A single tyrosine stood on a beta strand amid a site otherwise built from helices and a short loop. It belonged to a universal stress protein from Dialister, the target of a nanobody that was altered by script, each variant being made from the best design so far, the incumbent. Every structure and every shift in binding described here came from prediction, and none from experiment.

Target sequence: MDIKKILVPIDGSDASERAFSYAVAFAKKTAAELILLYVVDADVLMYPVYRVSLAETDTASVKKKGEDILALYAQDAPEDVKVRRMVTIGVPGSSIIRTAEAEGVDLIVMGNSGKGSVSSFVMGSVSHYTVHHAKCPVLIVK

Starting nanobody: EVQLVESGGGVVQPGGSLRLSCVASRISSILHLMAWYRQTPGNQRDWLATIVGRRRTAYADSVKGRFTVSRDNAKNTVYLQMNSLRPEDTALYYCRDEKTGYWGQGTLVTVSS

Structure prediction before any mutation:
């Protein structure tokens, strides 16, 4: 099976950083396109008390910030790797699944977010959800 | 709920240096998306620097080369190292959790002879 599109969820963690690095190397060897995905958790928008001094609550502003975050990752990708950035608002796990299906993704590459764990085998809730619900292969980078 | 507390502000002469700290408390997890802003009276808060994860950083042109953002995850702290300070750097400095939009209360930096 040819891998033409790879989805890489990004949340700024060390685990997602390792997943990004692996996916770049893999895409370079396979000429696949990388789709970097940042999910704005819908809870942030539903609880505006966390935004005590700013009126930055519209979806366009939130998406712009997500795109700027992803640009910091995209600028580290080699010139010969095609990179696209996507920002969605929603629940992280289901957003990853919906995006993978909508974009026709051939592979999801994501981190094992067992932060705070003494064992690298402990899966975070988002990666666990993705492995069980994805219809394409999921590569978990430890 | 997270609490952000800035410190390290003070009075310094032009050309001097200060290091600001932003400590995240009442939370056991790392805040991966942090930024520094500053505000002068009568003006909007200006973005200065962002750190994503351990080392991905971006800077406003006005401070690039003089300011460095960094973090110490063991202390859940983000730093702003400010070198070659100028009178126009006088402002109230804030850290912000970019994921939630929550602000600290600020620390005052005054650059004057």

Residues are numbered sequentially along each chain, without an antibody numbering scheme. In the nanobody's CDR1, Leu33 lay against that tyrosine, target Tyr38, and against Ile69, while binder His32 rested on the target loop at Gly12 and Ser13. In CDR2, Val52 covered target Ile69, Leu72 and Tyr73, and Arg54 and Arg55 paired with target Asp14 and Glu17, respectively. Binder Arg56 formed salt bridges with target Glu17 and Asp76, lay along Leu72 and Tyr73, and hydrogen-bonded to the Leu72 backbone. In CDR3, Glu98 paired with target Lys65, Tyr102 met target Tyr50, and Arg96 paired with target Glu56 while close to the like charges of Arg51 and Lys65.

The first variant had serine in place of Thr100, and was expected to bind about as well as the start. The threonine had only grazed target Val44, Tyr50 and Arg51, so its methyl group probably contributed little. Elsewhere, binder Tyr37 gained a hydrogen bond to target Lys65, and binder Tyr102 left target Tyr50. The starting design remained the incumbent.

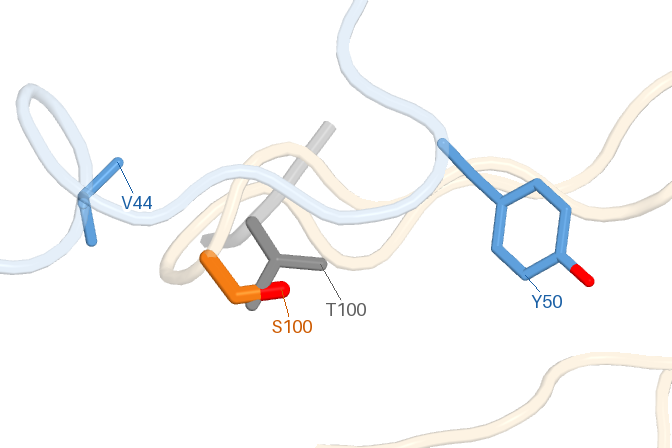
Serine in place of Thr100 beside target Val44 and Tyr50, with the old side chain gray, the new one orange and target residues blue. Here and below, any dashes link polar atoms that lie close in one sampled model; the text follows the consensus of the predictions, so the two can differ.

Serine in place of Val52, serine in place of Arg55 and isoleucine in place of Arg56 were together predicted to be very harmful. No reliable model of the complex emerged. The changes removed a nonpolar contact with the target helix and the charges that had met target Glu17 and Asp76, although their separate costs could not be told apart.

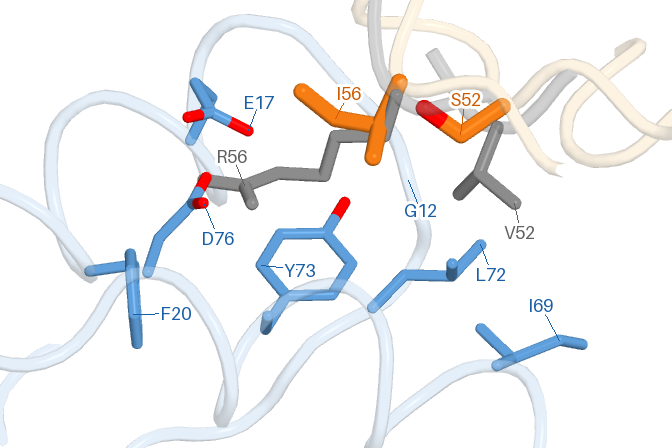
Isoleucine in place of Arg56 and serine in place of Val52, overlaid on the earlier pose near target Glu17, Ile69, Leu72, Tyr73 and Asp76.

The next variant combined asparagine in place of Gly53, arginine in place of Ala58 and methionine in place of Gly101. It was expected to be a stronger binder and became the incumbent. Each of the old, small residues had scarcely reached the target. Asn53 now hydrogen-bonded to target Asp14 and the Gly12 backbone, and lay against Glu17. Arg58 paired with target Asp68 and touched Leu72, albeit near the like charge of Lys64, while Met101 settled on nonpolar target Val44, Leu45 and Val62. Binder Tyr37 also bonded to target Lys65, and binder Arg55 lost its salt bridge. Filling unused space plausibly helped, but no single change could claim the credit.

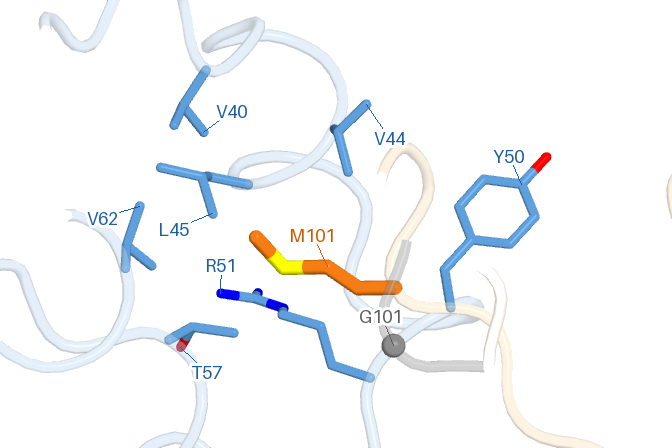
Methionine in place of Gly101, with target Val44, Leu45, Tyr50 and Val62.

Phenylalanine in place of Arg56, made alone, was predicted to be severely harmful. The nanobody could no longer be placed with confidence. An aromatic ring might cover target Leu72 and Tyr73, but it offers neither a charge for Glu17 and Asp76 nor a hydrogen-bond donor for the backbone, which suggested that the arginine's polar tip mattered greatly.

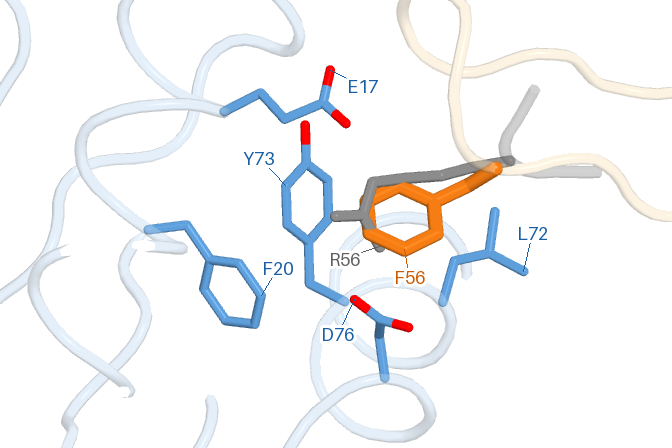
Phenylalanine in place of Arg56, among target Glu17, Phe20, Leu72, Tyr73 and Asp76.

With arginine in place of Asn53, glutamate in place of Arg56 and tyrosine in place of Arg58, the nanobody was expected to be a far weaker binder. Its position on the target was uncertain. In the old arrangement, Glu56 of the binder would have faced acidic target Glu17 and Asp76, a likely repulsion, and the salt bridge to target Asp68 would also have gone.

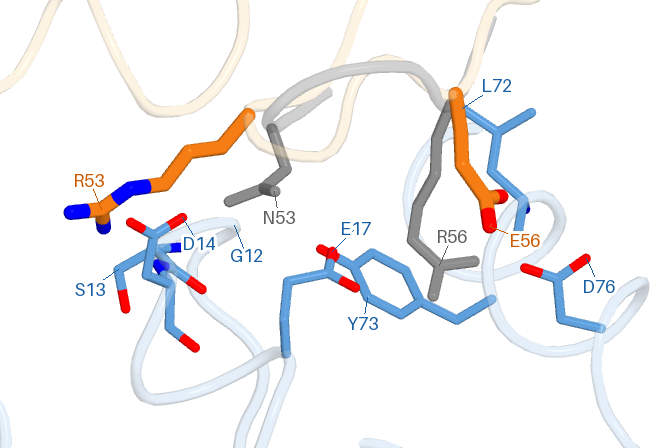
Glutamate in place of Arg56 and arginine in place of Asn53, superposed on the earlier pose by target Asp14, Glu17 and Asp76.

Isoleucine in place of Leu33 was predicted to be helpful, and the change was carried forward. Both isomers lay against target Tyr38 and Ile69, and the only added contact was between binder Lys99 and target Tyr38. Branching closer to the backbone may have improved the fit or steadied the loop, though the contacts did not settle why.

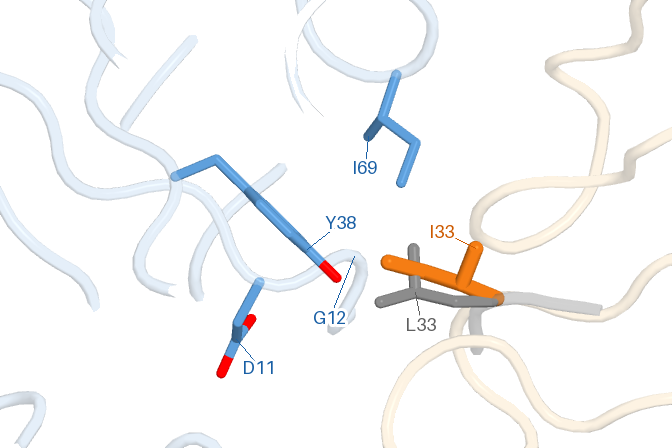
Isoleucine in place of Leu33, next to target Tyr38 and Ile69.

Leucine in place of Tyr102 was predicted to be harmless but no improvement, so the incumbent stood. The tyrosine had by then been touching target Tyr50 and Arg51, and leucine kept only the Tyr50 contact. This part of the interface apparently had no special need for a ring or a hydroxyl.

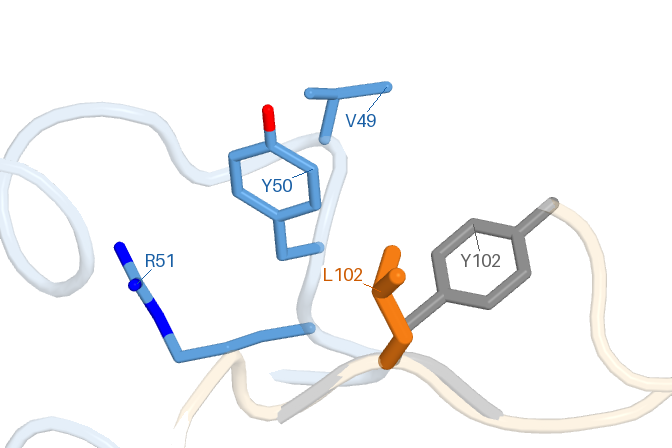
Leucine in place of Tyr102, alongside target Val49, Tyr50 and Arg51.

Another variant carried histidine in place of Asn53, phenylalanine in place of Arg56 and tryptophan in place of Thr100, and was expected to be a much weaker binder. His53 kept a hydrogen bond to target Asp14 but lost those to the loop backbone. Phe56 lay against target Glu17, Tyr73 and Asp76 without the arginine's salt bridges or backbone bond. Trp100 reached target Val44, while binder Met101 left target Leu45. Added bulk seemed a poor substitute for matched polar groups, even with binder Arg55 pairing again with target Glu17.

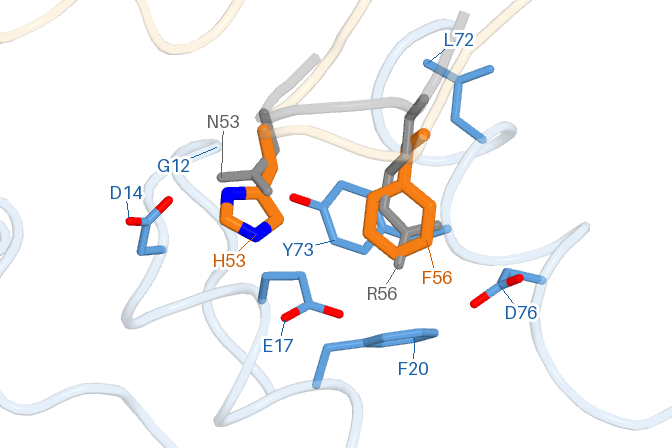
Phenylalanine in place of Arg56 and histidine in place of Asn53, with target Asp14, Glu17, Tyr73 and Asp76.

Glutamate in place of Arg54 was predicted to be harmful. The arginine had paired with target Asp14, whereas the glutamate found no lasting partner, presumably because the two acids repelled each other. Its neighbours shifted too, with binder Val52 slipping off target Ile69 and Leu72 toward Gly12.

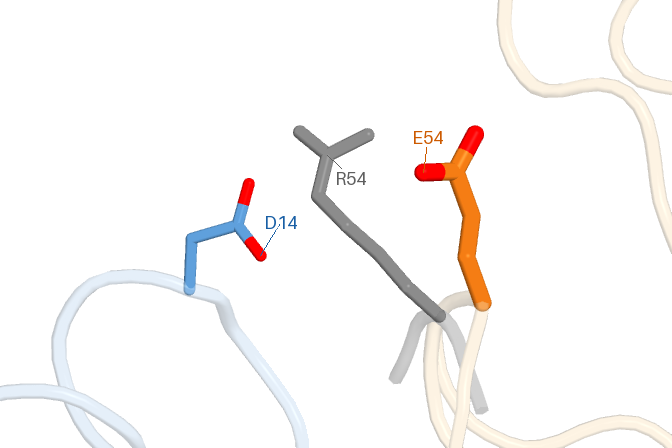
Glutamate in place of Arg54, shown with target Asp14.

Putting glutamate in place of Ile33 gave what was expected to be a far weaker binder. The new side chain still touched target Tyr38 and Ile69 and even hydrogen-bonded to the tyrosine, although binder Lys99 lost its contact there. A carboxylate pays heavily to shed its water, and beside these largely nonpolar residues the new bond probably could not repay the cost.

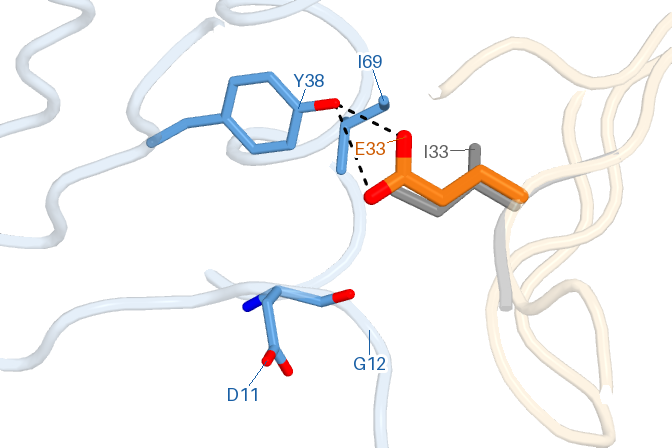
Glutamate in place of Ile33, beside target Tyr38 and Ile69.

Glycine in place of Ser29, asparagine in place of Ile33 and valine in place of Tyr102 were jointly predicted to be very harmful. The model gave no trustworthy arrangement. Ser29 had merely brushed target Gly116, and position 102 had tolerated leucine, so suspicion fell on the polar amide facing target Tyr38 and Ile69. That change was not tested alone, however.

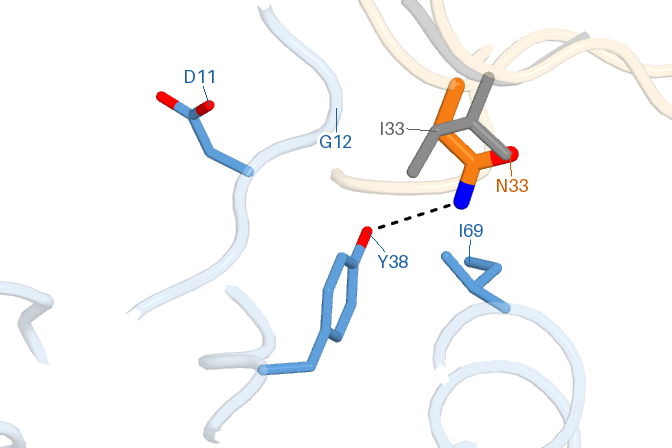
Asparagine in place of Ile33, near target Tyr38 and Ile69.

Tyrosine in place of His32, lysine in place of Arg96 and leucine in place of Tyr102 were jointly predicted to be helpful, and this variant became the incumbent. Tyr32 stayed on target Gly12 and Ser13 and extended to Asp14. Lys96 lost the salt bridge to target Glu56 and remained near target Lys65, with which binder Glu98 paired once more. Leu102 made no persistent contact. The larger ring or the restored charge pair might have explained the gain, but the variant did not separate them.

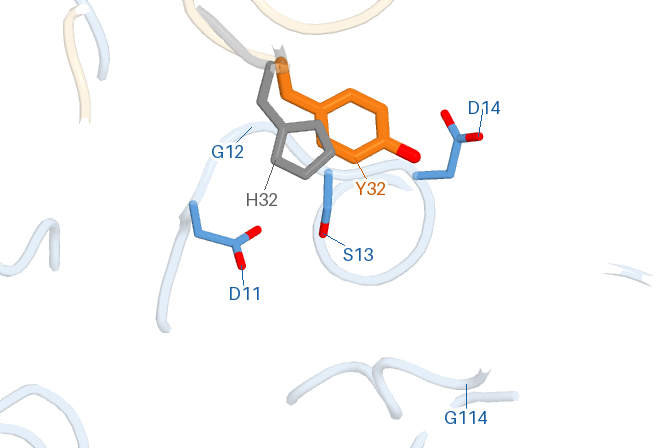
Tyrosine in place of His32, by target Gly12, Ser13 and Asp14.

A variant with phenylalanine in place of Tyr32, lysine in place of Asn53 and lysine in place of Glu98 was expected to be a much weaker binder. With no dependable structure, only the old contacts offered clues. Lysine at 53 was unlikely to reproduce the short amide's hydrogen bonds to the target loop, and lysine at 98 would have turned an attraction to target Lys65 into a repulsion.

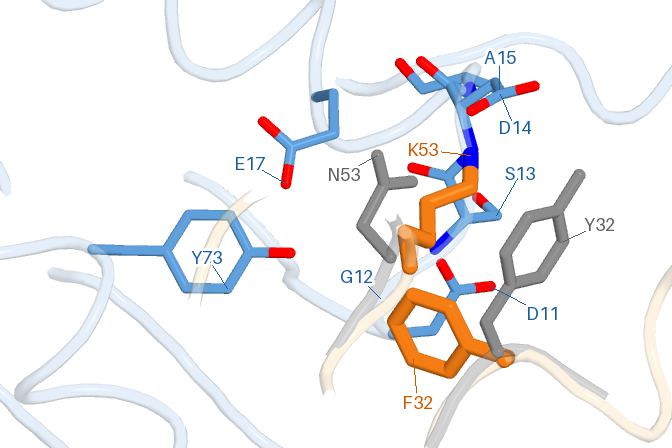
Lysine in place of Asn53 and phenylalanine in place of Tyr32, set on the earlier pose near target Gly12, Ser13, Asp14 and Glu17.

Leucine in place of Asn53 came next, with asparagine in place of Arg56 and leucine in place of Glu98, a combination predicted to be severely harmful. The binding geometry was again unresolved. The leucines could neither hydrogen-bond to the target loop nor pair with target Lys65, and a short, neutral asparagine seemed ill suited to spanning target Glu17 and Asp76.

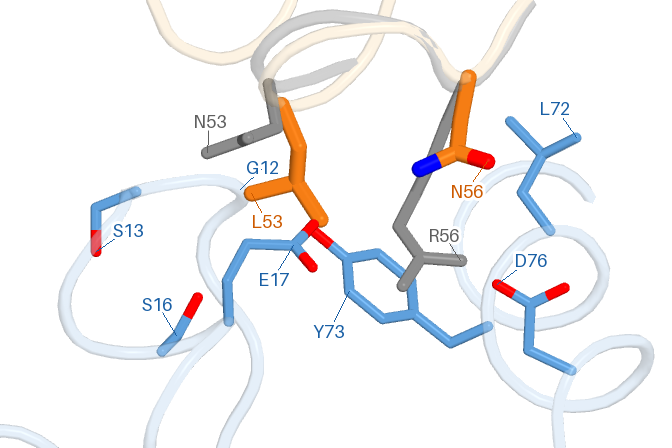
Leucine in place of Asn53 and asparagine in place of Arg56, overlaid on the earlier pose with target Gly12, Glu17, Tyr73 and Asp76.

Phenylalanine in place of Tyr32, leucine in place of Ile33 and leucine in place of Val52 were expected to make a far weaker binder. Conservative as these changes were, no convincing complex was modelled. One of them undid the earlier gain at position 33, and the longer side chain at 52 may have crowded target Ile69, Leu72 and Tyr73.

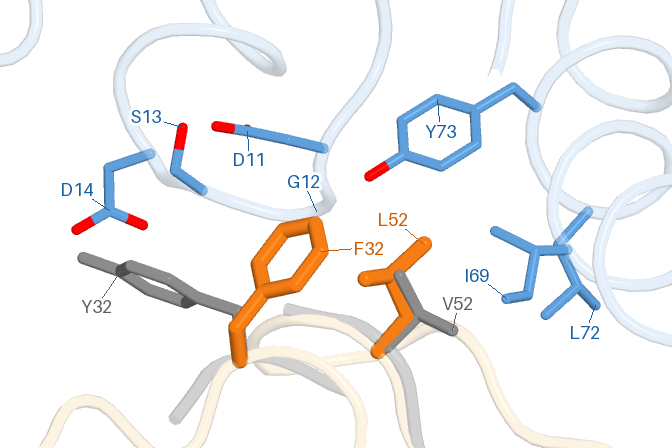
Phenylalanine in place of Tyr32 and leucine in place of Val52, superposed on the earlier pose beside target Gly12, Ile69, Leu72 and Tyr73.

On its own, phenylalanine in place of Tyr32 was predicted to be harmless, without displacing the incumbent. The ring covered target Gly12, Ser13 and Asp14 as before, so the hydroxyl appeared dispensable. This pointed to the accompanying changes as the likelier cause of harm in the earlier variants containing Phe32.

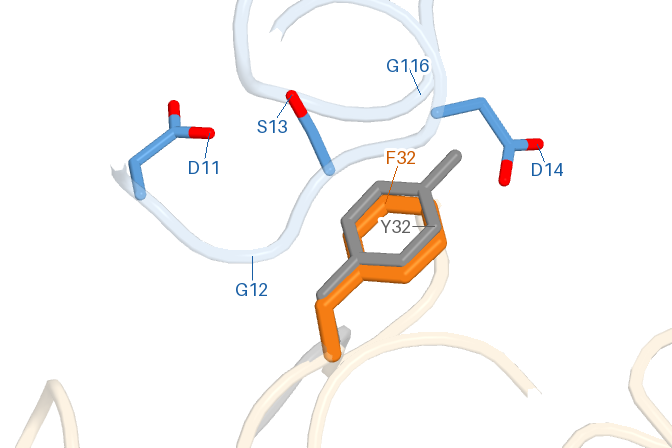
Phenylalanine in place of Tyr32, with target Gly12, Ser13 and Asp14.

When phenylalanine in place of Tyr32 was joined by glycine in place of Asn53 and lysine in place of Arg56, the nanobody was expected to be a weaker binder. Lys56 kept the salt bridges to target Glu17 and Asp76 and the contacts with Leu72 and Tyr73, but not the backbone hydrogen bond. Gly53 retained only a main-chain bond to target Gly12, and Phe32 traded target Asp14 for Gly114 and Lys115. The preserved charge may explain why the loss was milder than in other variants that replaced Arg56.

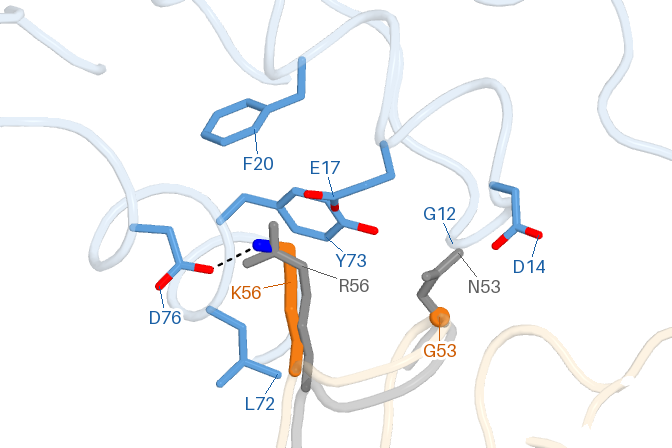
Lysine in place of Arg56 and glycine in place of Asn53, among target Gly12, Asp14, Glu17, Leu72 and Asp76.

The best design overall was therefore the incumbent carrying Tyr32, Ile33, Asn53, Arg58, Lys96, Met101 and Leu102. It was expected to be a far stronger binder than the start, and its interface was modelled with confidence.

Final nanobody: EVQLVESGGGVVQPGGSLRLSCVASRISSILYIMAWYRQTPGNQRDWLATIVNRRRTRYADSVKGRFTVSRDNAKNTVYLQMNSLRPEDTALYYCKDEKTMLWGQGTLVTVSS

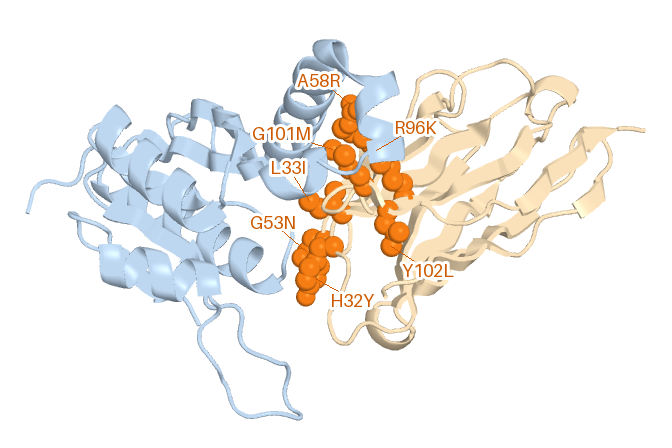
The whole final complex, with the target pale blue, the binder pale orange and side chains that differ from the start as orange spheres.

The predictions favored a positively charged CDR2 facing the target's acids. The clearest case was binder Arg56, which joined target Glu17 and Asp76 while bonding to the helix backbone, supported by binder Arg54 at target Asp14. They also favored isoleucine at binder position 33, against target Tyr38 and Ile69, and accepted either tyrosine or phenylalanine at 32 over the loop. On the less direct evidence of combined changes, they preferred a binder with a compact valine at 52, a hydrogen-bonding asparagine at 53, arginine at 58 for target Asp68, glutamate at 98 for target Lys65, and methionine at 101 for target Val44 and Leu45.

Binder positions 100 and 102 tolerated the modest single changes tried. The things to avoid, by these predictions, were loss of the positive charge at 56, an acid at 54, a charged or polar side chain at 33 and, more tentatively, extra bulk at 52 or 53.